A minibinder against Holliday junction resolvase

The surface of Holliday junction resolvase covered by this binder consisted mostly of loops, bordered by the end of a helix and a short piece of strand. It offered a mixture of aromatic and aliphatic side chains, acidic groups and exposed backbone. The binder was a 68-residue miniprotein of strands and helices.

Target sequence: MTFKTEFEIPIEPKPQTRPKFSKFGTYEDPKMKRWRKEVSGWIEKNYDGPFFDDCIKVEVTFYMKAPKTLSKEPTQRSKGKTIQIYQNFVRELIWHAKKPDIDNLIKAVFDSISDAGYDRIQKSGIVWSDDNIVCDLRAKKKYSQNPRIKVRIEEIDR

Starting binder sequence: MKKRILIRPLNPDEKILFVVRVDGRKKILDLKEALKFIDENWDDVSPRNRKGLRDLRKMLEKILKKLQ

Structure prediction before any mutation:
Amino acid sequence: MTFKTEFEIPIEPKPQTRPKFSKFGTYEDPKMKRWRKEVSGWIEKNYDGPFFDDCIKVEVTFYMKAPKTLSKEPTQRSKGKTIQIYQNFVRELIWHAKKPDIDNLIKAVFDSISDAGYDRIQKSGIVWSDDNIVCDLRAKKKYSQNPRIKVRIEEIDR
Amino acid sequence: MKKRILIRPLNPDEKILFVVRVDGRKKILDLKEALKFIDENWDDVSPRNRKGLRDLRKMLEKILKKLQ
């Protein structure tokens, strides 16, 4: 029997930021820290899936906020192409091919998953033992009316 | 069937009640109940889960002794 789970984090994706500097050394950007705590807190509160401790396959879809040029509702005078593009946007079929980079999005959400419910004795969060067990990863970036992060995790049967 | 057991304090500042997760299912147990749960299910625990769970059991026992 292989474990699997799927959940949607109802928080706008955010890319990992660089550390900041002070006279006491480096520290995490407060906005990045706040975002990560929000995501980790949501997962700790809402995650009801299994704990993964062996090779896993992960699929992550980042649903990105759209600019007004894409999200503006067509009018009665809009051209057919404009209407079709809007319909595709509503169906979440339009790829997000701009900044932020998807690897920075992956790092931020993976760190948040690892932090969720982390315990120093068992040395893990509640979702997985360590993100180093992610052996197969598929990530997508798309525009959406509802920014969020969709995560699917499945054990690799070997 | 193998089990994967995670135990976390319900309130991180107080180690009185614990959320015990068994393959996604949650139970809220006190310290003695959590220790009993580990012992009762030990033979079914996934081999990879055993070390962390054993270390956690040792910590819970130390807490229990201090409360006596």

The structures and the effects on binding described here were all computed, so they are at best reasonable guesses, and none was measured.

In the starting model, binder I5 and I7 made backbone hydrogen bonds to target Q122, while L6, between them, lay against target F51 and I126. Binder R8 and R21 reached the target's main chain, and binder R4 and R48 paired with its acidic side chains. From the binder's second helix, L56 rested on target I121 and Q122.

1. Carrying R21->I, the binder formed a predicted interaction with the target that was weaker than that of the starting design. From the second strand, the arginine had hydrogen-bonded to the backbone of target E44 and Y47 while leaning on target I126. Isoleucine has neither that reach nor a side-chain donor, which may be why the mutant could not be placed reliably. R21 stayed.

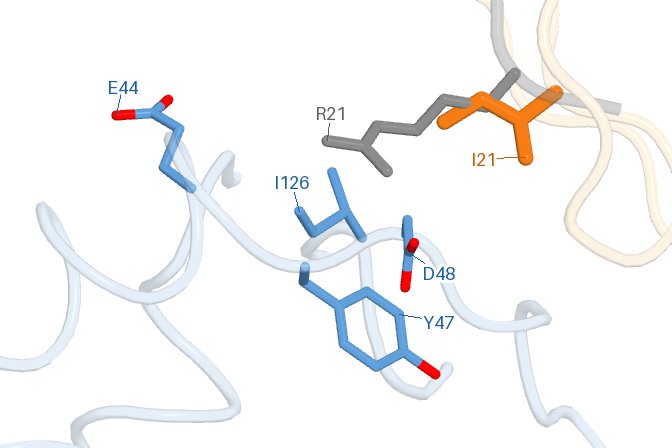
R21->I beside target E44, Y47, D48 and I126, with the old side chain in gray, the new one in orange and target residues in blue. Only one of the repeated predictions is pictured each time, with dashes for its possible hydrogen bonds; the text counts only contacts that most of the models share.

2. M59->H was a predicted improvement on the starting design. The methionine, on the second helix, had only grazed target I121, whereas the histidine packed against it. A compact, flat ring plausibly gave the isoleucine a better surface than a flexible chain did. H59 was carried forward.

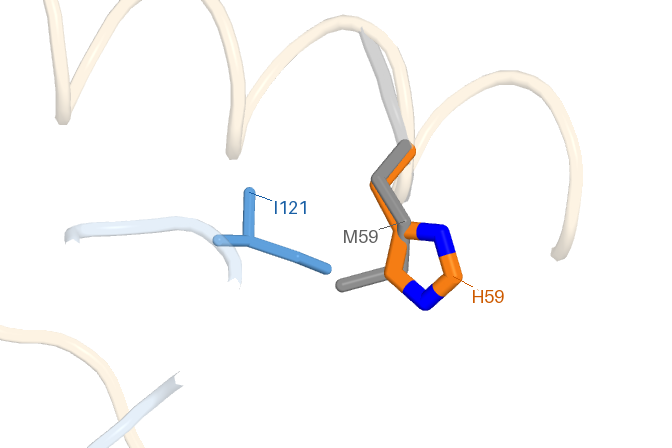
M59->H beside target I121.

3. Together, D23->L, R48->E and N49->R were a large loss for predicted binding. Binder D23 had rested on target F3, R48 had formed a salt bridge with target D54, and N49 had skirted target D53 and Q122. The mutant had no convincing binding mode and was dropped. A glutamate facing target D53 and D54 would be expected to repel them, but its effect could not be separated from those of the other substitutions.

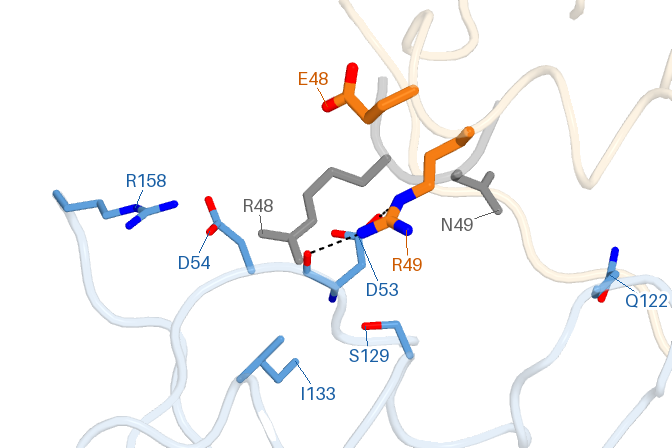
N49->R and R48->E among target D53, D54, Q122 and R158.

4. The G24->Y mutant was compared with the best design so far, and its predicted binding was judged far worse. This loop glycine had sat just within reach of target D48, G49 and P50, and with tyrosine there the complex became uncertain. The ring may have lacked room, or the loop may have needed backbone angles that favor glycine. G24 was retained.

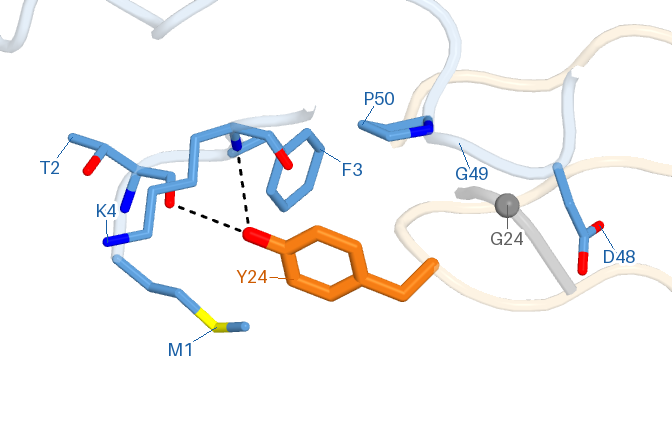
G24->Y near target F3, D48, G49 and P50.

5. Next came I5->H, R21->V and H59->F, which greatly worsened modelled binding. Binder I5 had bonded through its backbone to target Q122, R21 had engaged target Y47 and I126, and H59 had covered target I121. No dependable arrangement emerged afterward, and the set was discarded. Losing the arginine was a likely contributor, given the first mutant, although the other changes may also have mattered.

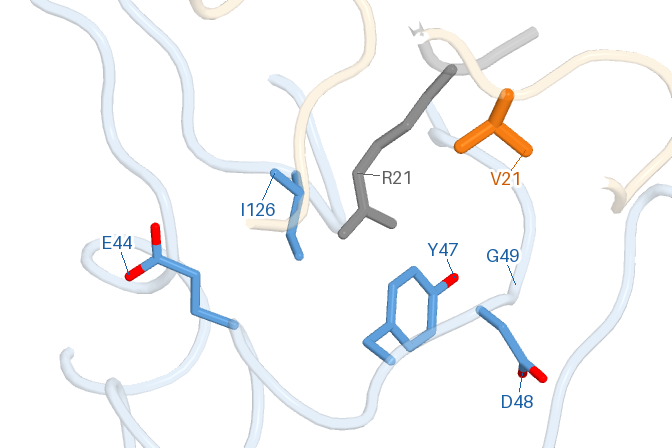
R21->V laid onto the earlier design's pose, near target E44, Y47 and I126.

6. In this binder, L56->A boosted predicted binding. The leucine had touched both target I121 and Q122, and the alanine kept only the contact with Q122, while binder R48 gained packing against target D54. The smaller side chain, which also suits a helix well, may have let the second helix settle more comfortably on the target. A56 joined H59 in the best design so far.

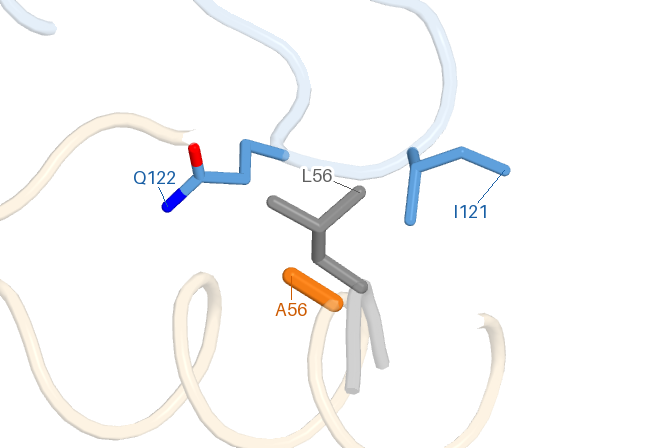
L56->A beside target I121 and Q122.

7. With R4->W, the computed interaction was weaker than that of the best design so far. In this loop position, tryptophan still lay against target F51 and D53, but it lost the contact with target F3 and the salt bridges to target D53 and E155. Other contacts shifted both ways: binder R48, for example, gained a salt bridge to target D53, while binder S46 lost a hydrogen bond to it. Aromatic bulk apparently could not replace the positive charge, and R4 was kept.

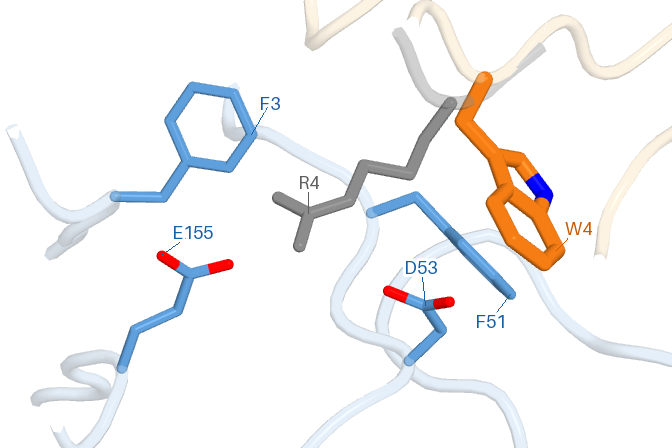
R4->W among target F3, F51, D53 and E155.

8. D55->A brought essentially no predicted change from the best design so far. Aspartate and alanine alike only brushed target I121 from the second helix, suggesting that the carboxylate did little at the interface. The substitution was not adopted.

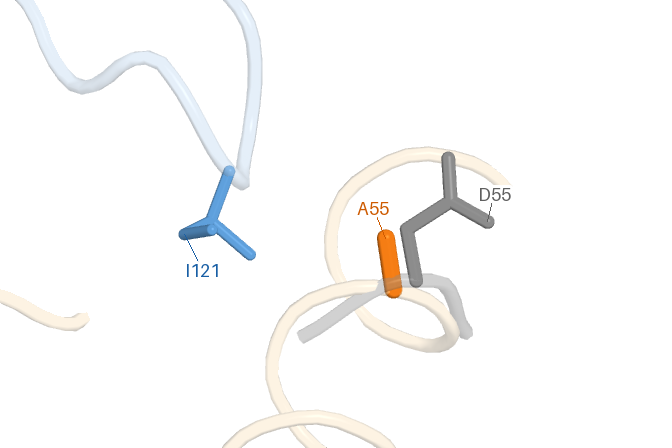
D55->A beside target I121.

9. The combination of K2->E, N11->D and D23->N was a gain for modelled binding. All lay in binder loops, and their own contacts hardly changed: position 2 still grazed target F3, position 23 still rested on it, and position 11 had no lasting partner. Binder R4, however, added a hydrogen bond to the backbone of target F51. A small adjustment around R4 may have helped, but no single substitution could be credited. All three were carried forward.

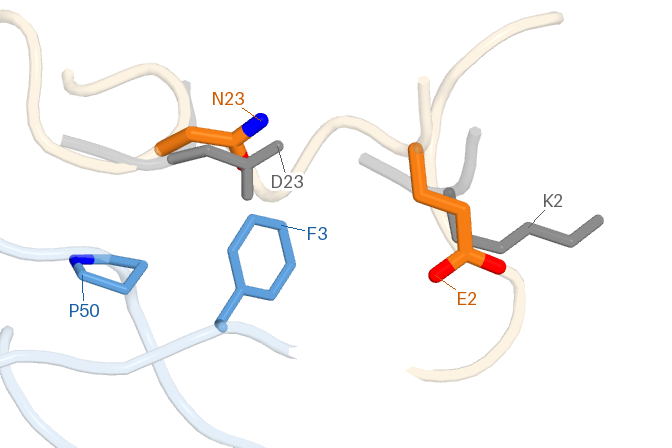
D23->N and K2->E near target F3 and P50.

10. Set against the best design so far, the R8->A mutant was predicted to bind far worse. From the first strand, R8 had hydrogen-bonded to the backbone of target G117, S124 and G125, bonded to Q122 and lain along D119. A guanidinium group can donate to several acceptors around a loop at once, which a methyl group cannot. That probably explains why the mutant found no well-defined position on the target, and it was rejected.

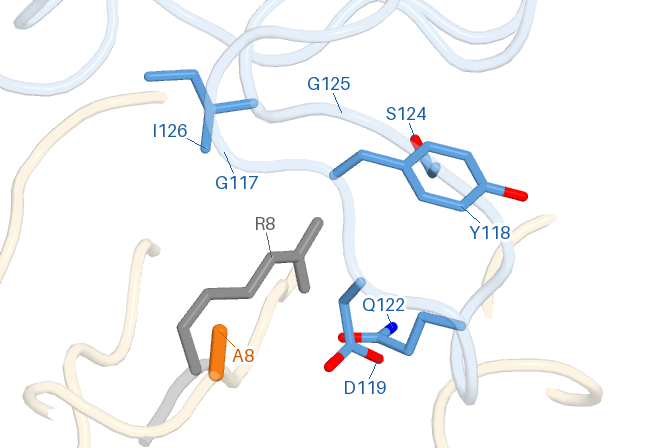
R8->A with target G117, D119, Q122, S124 and G125.

11. Then came R21->L, which sharply worsened predicted binding. The arginine had been bonded to the backbone of target Y47 and had lain against target I126, and without it the binder's placement was unreliable. Leucine, unlike isoleucine and valine, is not branched at the beta carbon, so the shared problem was more likely the missing long, polar side chain. R21 again stayed.

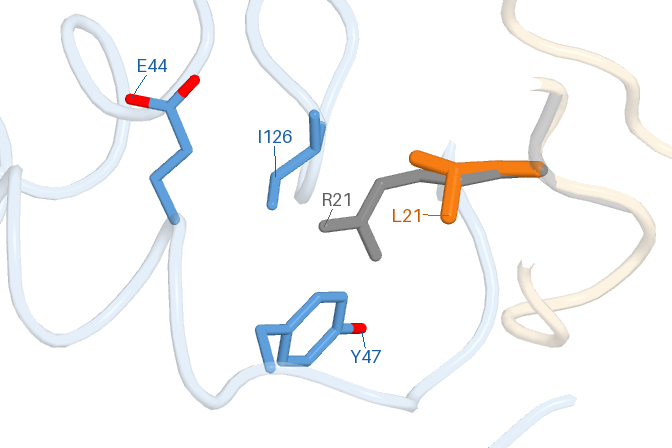
R21->L laid onto the earlier design's pose, near target E44, Y47 and I126.

12. In this binder, L6->I, R8->Q and R48->N greatly reduced computed binding. L6 had fitted against target F51 and I126, R8 had held the target loop around Q122, and R48 had paired with target D54. The mutant yielded no trustworthy complex and was set aside. The shorter, neutral amides probably could not do the arginines' work, and isoleucine changed the shape of the hydrophobic contact, but the share of each was unresolved.

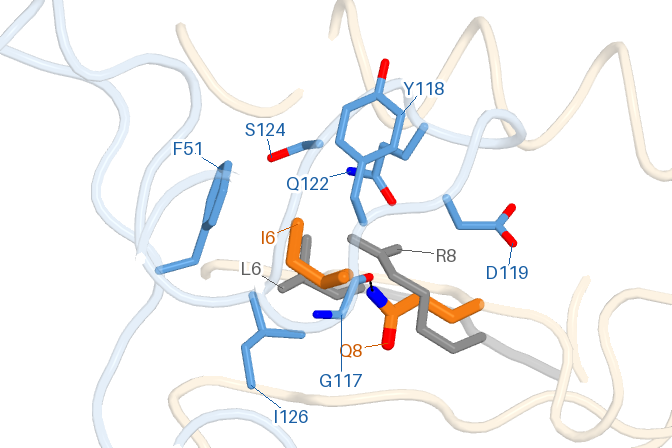
R8->Q and L6->I with target F51, G117, D119, Q122, S124 and I126.

13. Carrying K27->M, the binder formed a predicted interaction that roughly matched that of the best design so far. Neither side chain made a persistent target contact from this position on the third strand, consistent with the charge mattering little there. K27 remained.

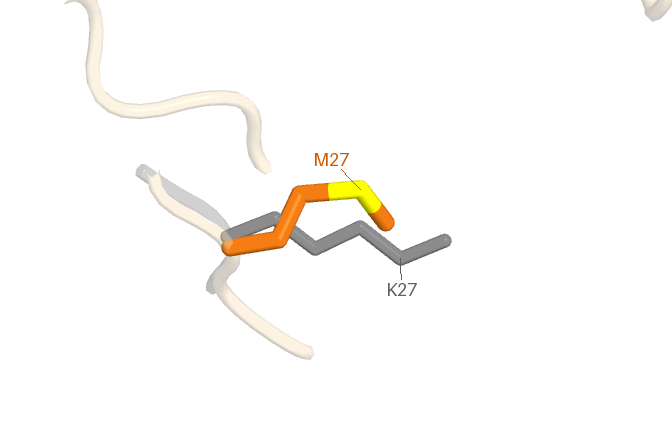
K27->M, with no target residue close enough to be drawn.

14. R4->G was a large predicted regression from the best design so far. The arginine had packed against target F3, F51 and D53, bonded to the F51 backbone and formed salt bridges with D53 and E155. Glycine left the binding mode in doubt and was not kept. Tryptophan had at least preserved some packing, so both the body and the charge of the arginine seemed to count, though glycine may also have loosened the loop.

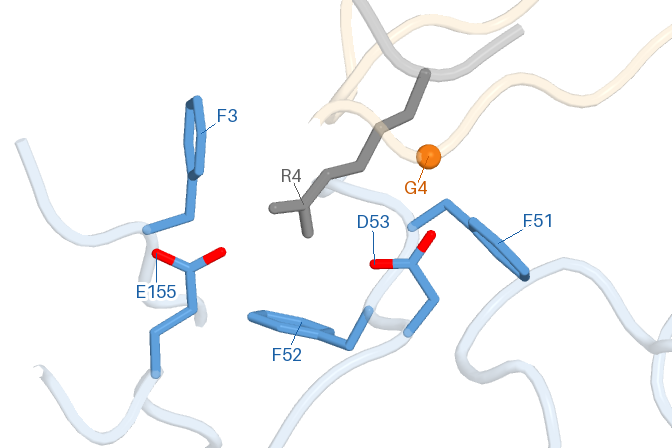
R4->G among target F3, F51, F52, D53 and E155.

15. Taken together, R25->K, D30->S and S46->T were a loss for predicted binding. Binder positions 25, on the third strand, and 30, in a loop, made no sustained target contact before or after, and loop position 46 stayed at the fringe of target D53. The contacts did not explain the decline, and the set was dropped.

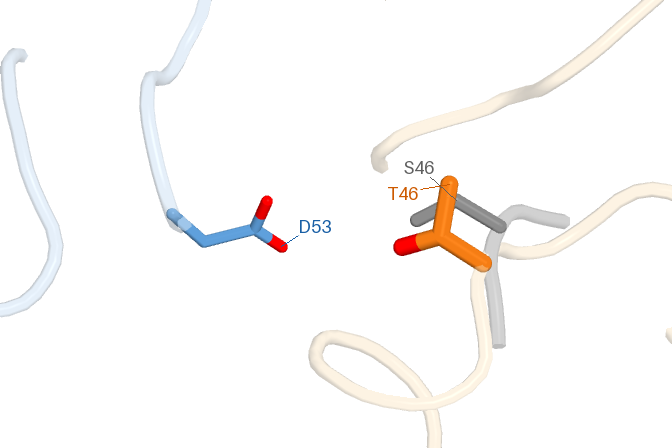
S46->T beside target D53.

16. The mutant with F18->R, L35->I and S46->T was compared with the best design so far, and its predicted binding was judged better. Neither position 18, on the second strand, nor position 35, on the first helix, engaged the target steadily, and T46 only brushed target D53, as serine had. Again the contacts offered no explanation. S46->T had now appeared in both a loss and a gain, so its own effect remained unknown. All three substitutions were kept.

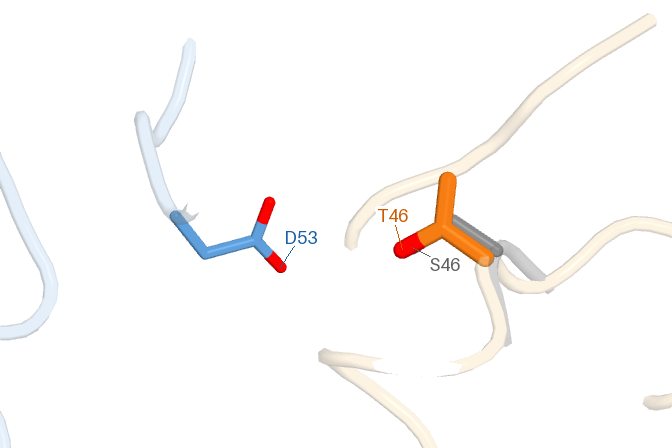
S46->T next to target D53.

The best design overall carried K2->E, N11->D, F18->R, D23->N, L35->I, S46->T, L56->A and M59->H. It was predicted to bind far better than the start, with a confidently modelled interface.

Final binder sequence: MEKRILIRPLDPDEKILRVVRVNGRKKILDLKEAIKFIDENWDDVTPRNRKGLRDARKHLEKILKKLQ

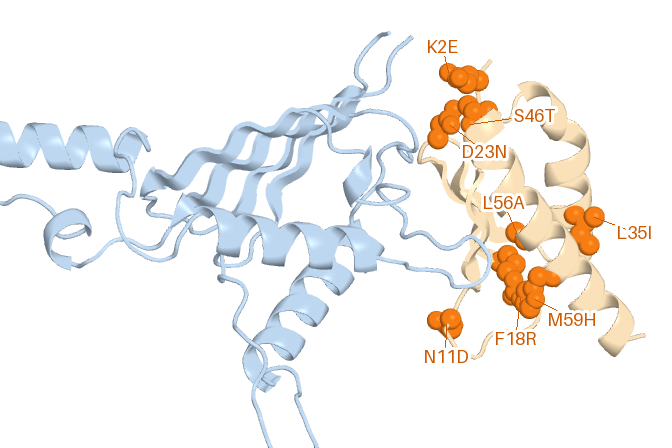
The whole final complex, with the target in pale blue, the binder in pale orange and the side chains that differ from the start as orange spheres.

For this target, the predictions favored a binder anchored by arginines: R4 across target F3 and F51 to the acidic D53 and E155, R8 in the target loop from G117 to G125, and R21 at the backbone of target E44 and Y47. Alongside these, the final design preserved the backbone bonds from I5 and I7 to target Q122, the hydrophobic L6 against target F51 and I126, and the positive R48 beside target D54. The case for those side chains was less direct, since I5, L6 and R48 were changed only in combinations and I7 was never varied.

Along the binder's second helix, the predictions preferred a small alanine at 56, by target Q122, and a histidine at 59, on target I121, while positions 27 and 55 tolerated the changes tried. They argued against trading the anchoring arginines for small or hydrophobic residues, against a bulky ring in place of G24 and, more tentatively, against an acidic side chain facing target D53 and D54.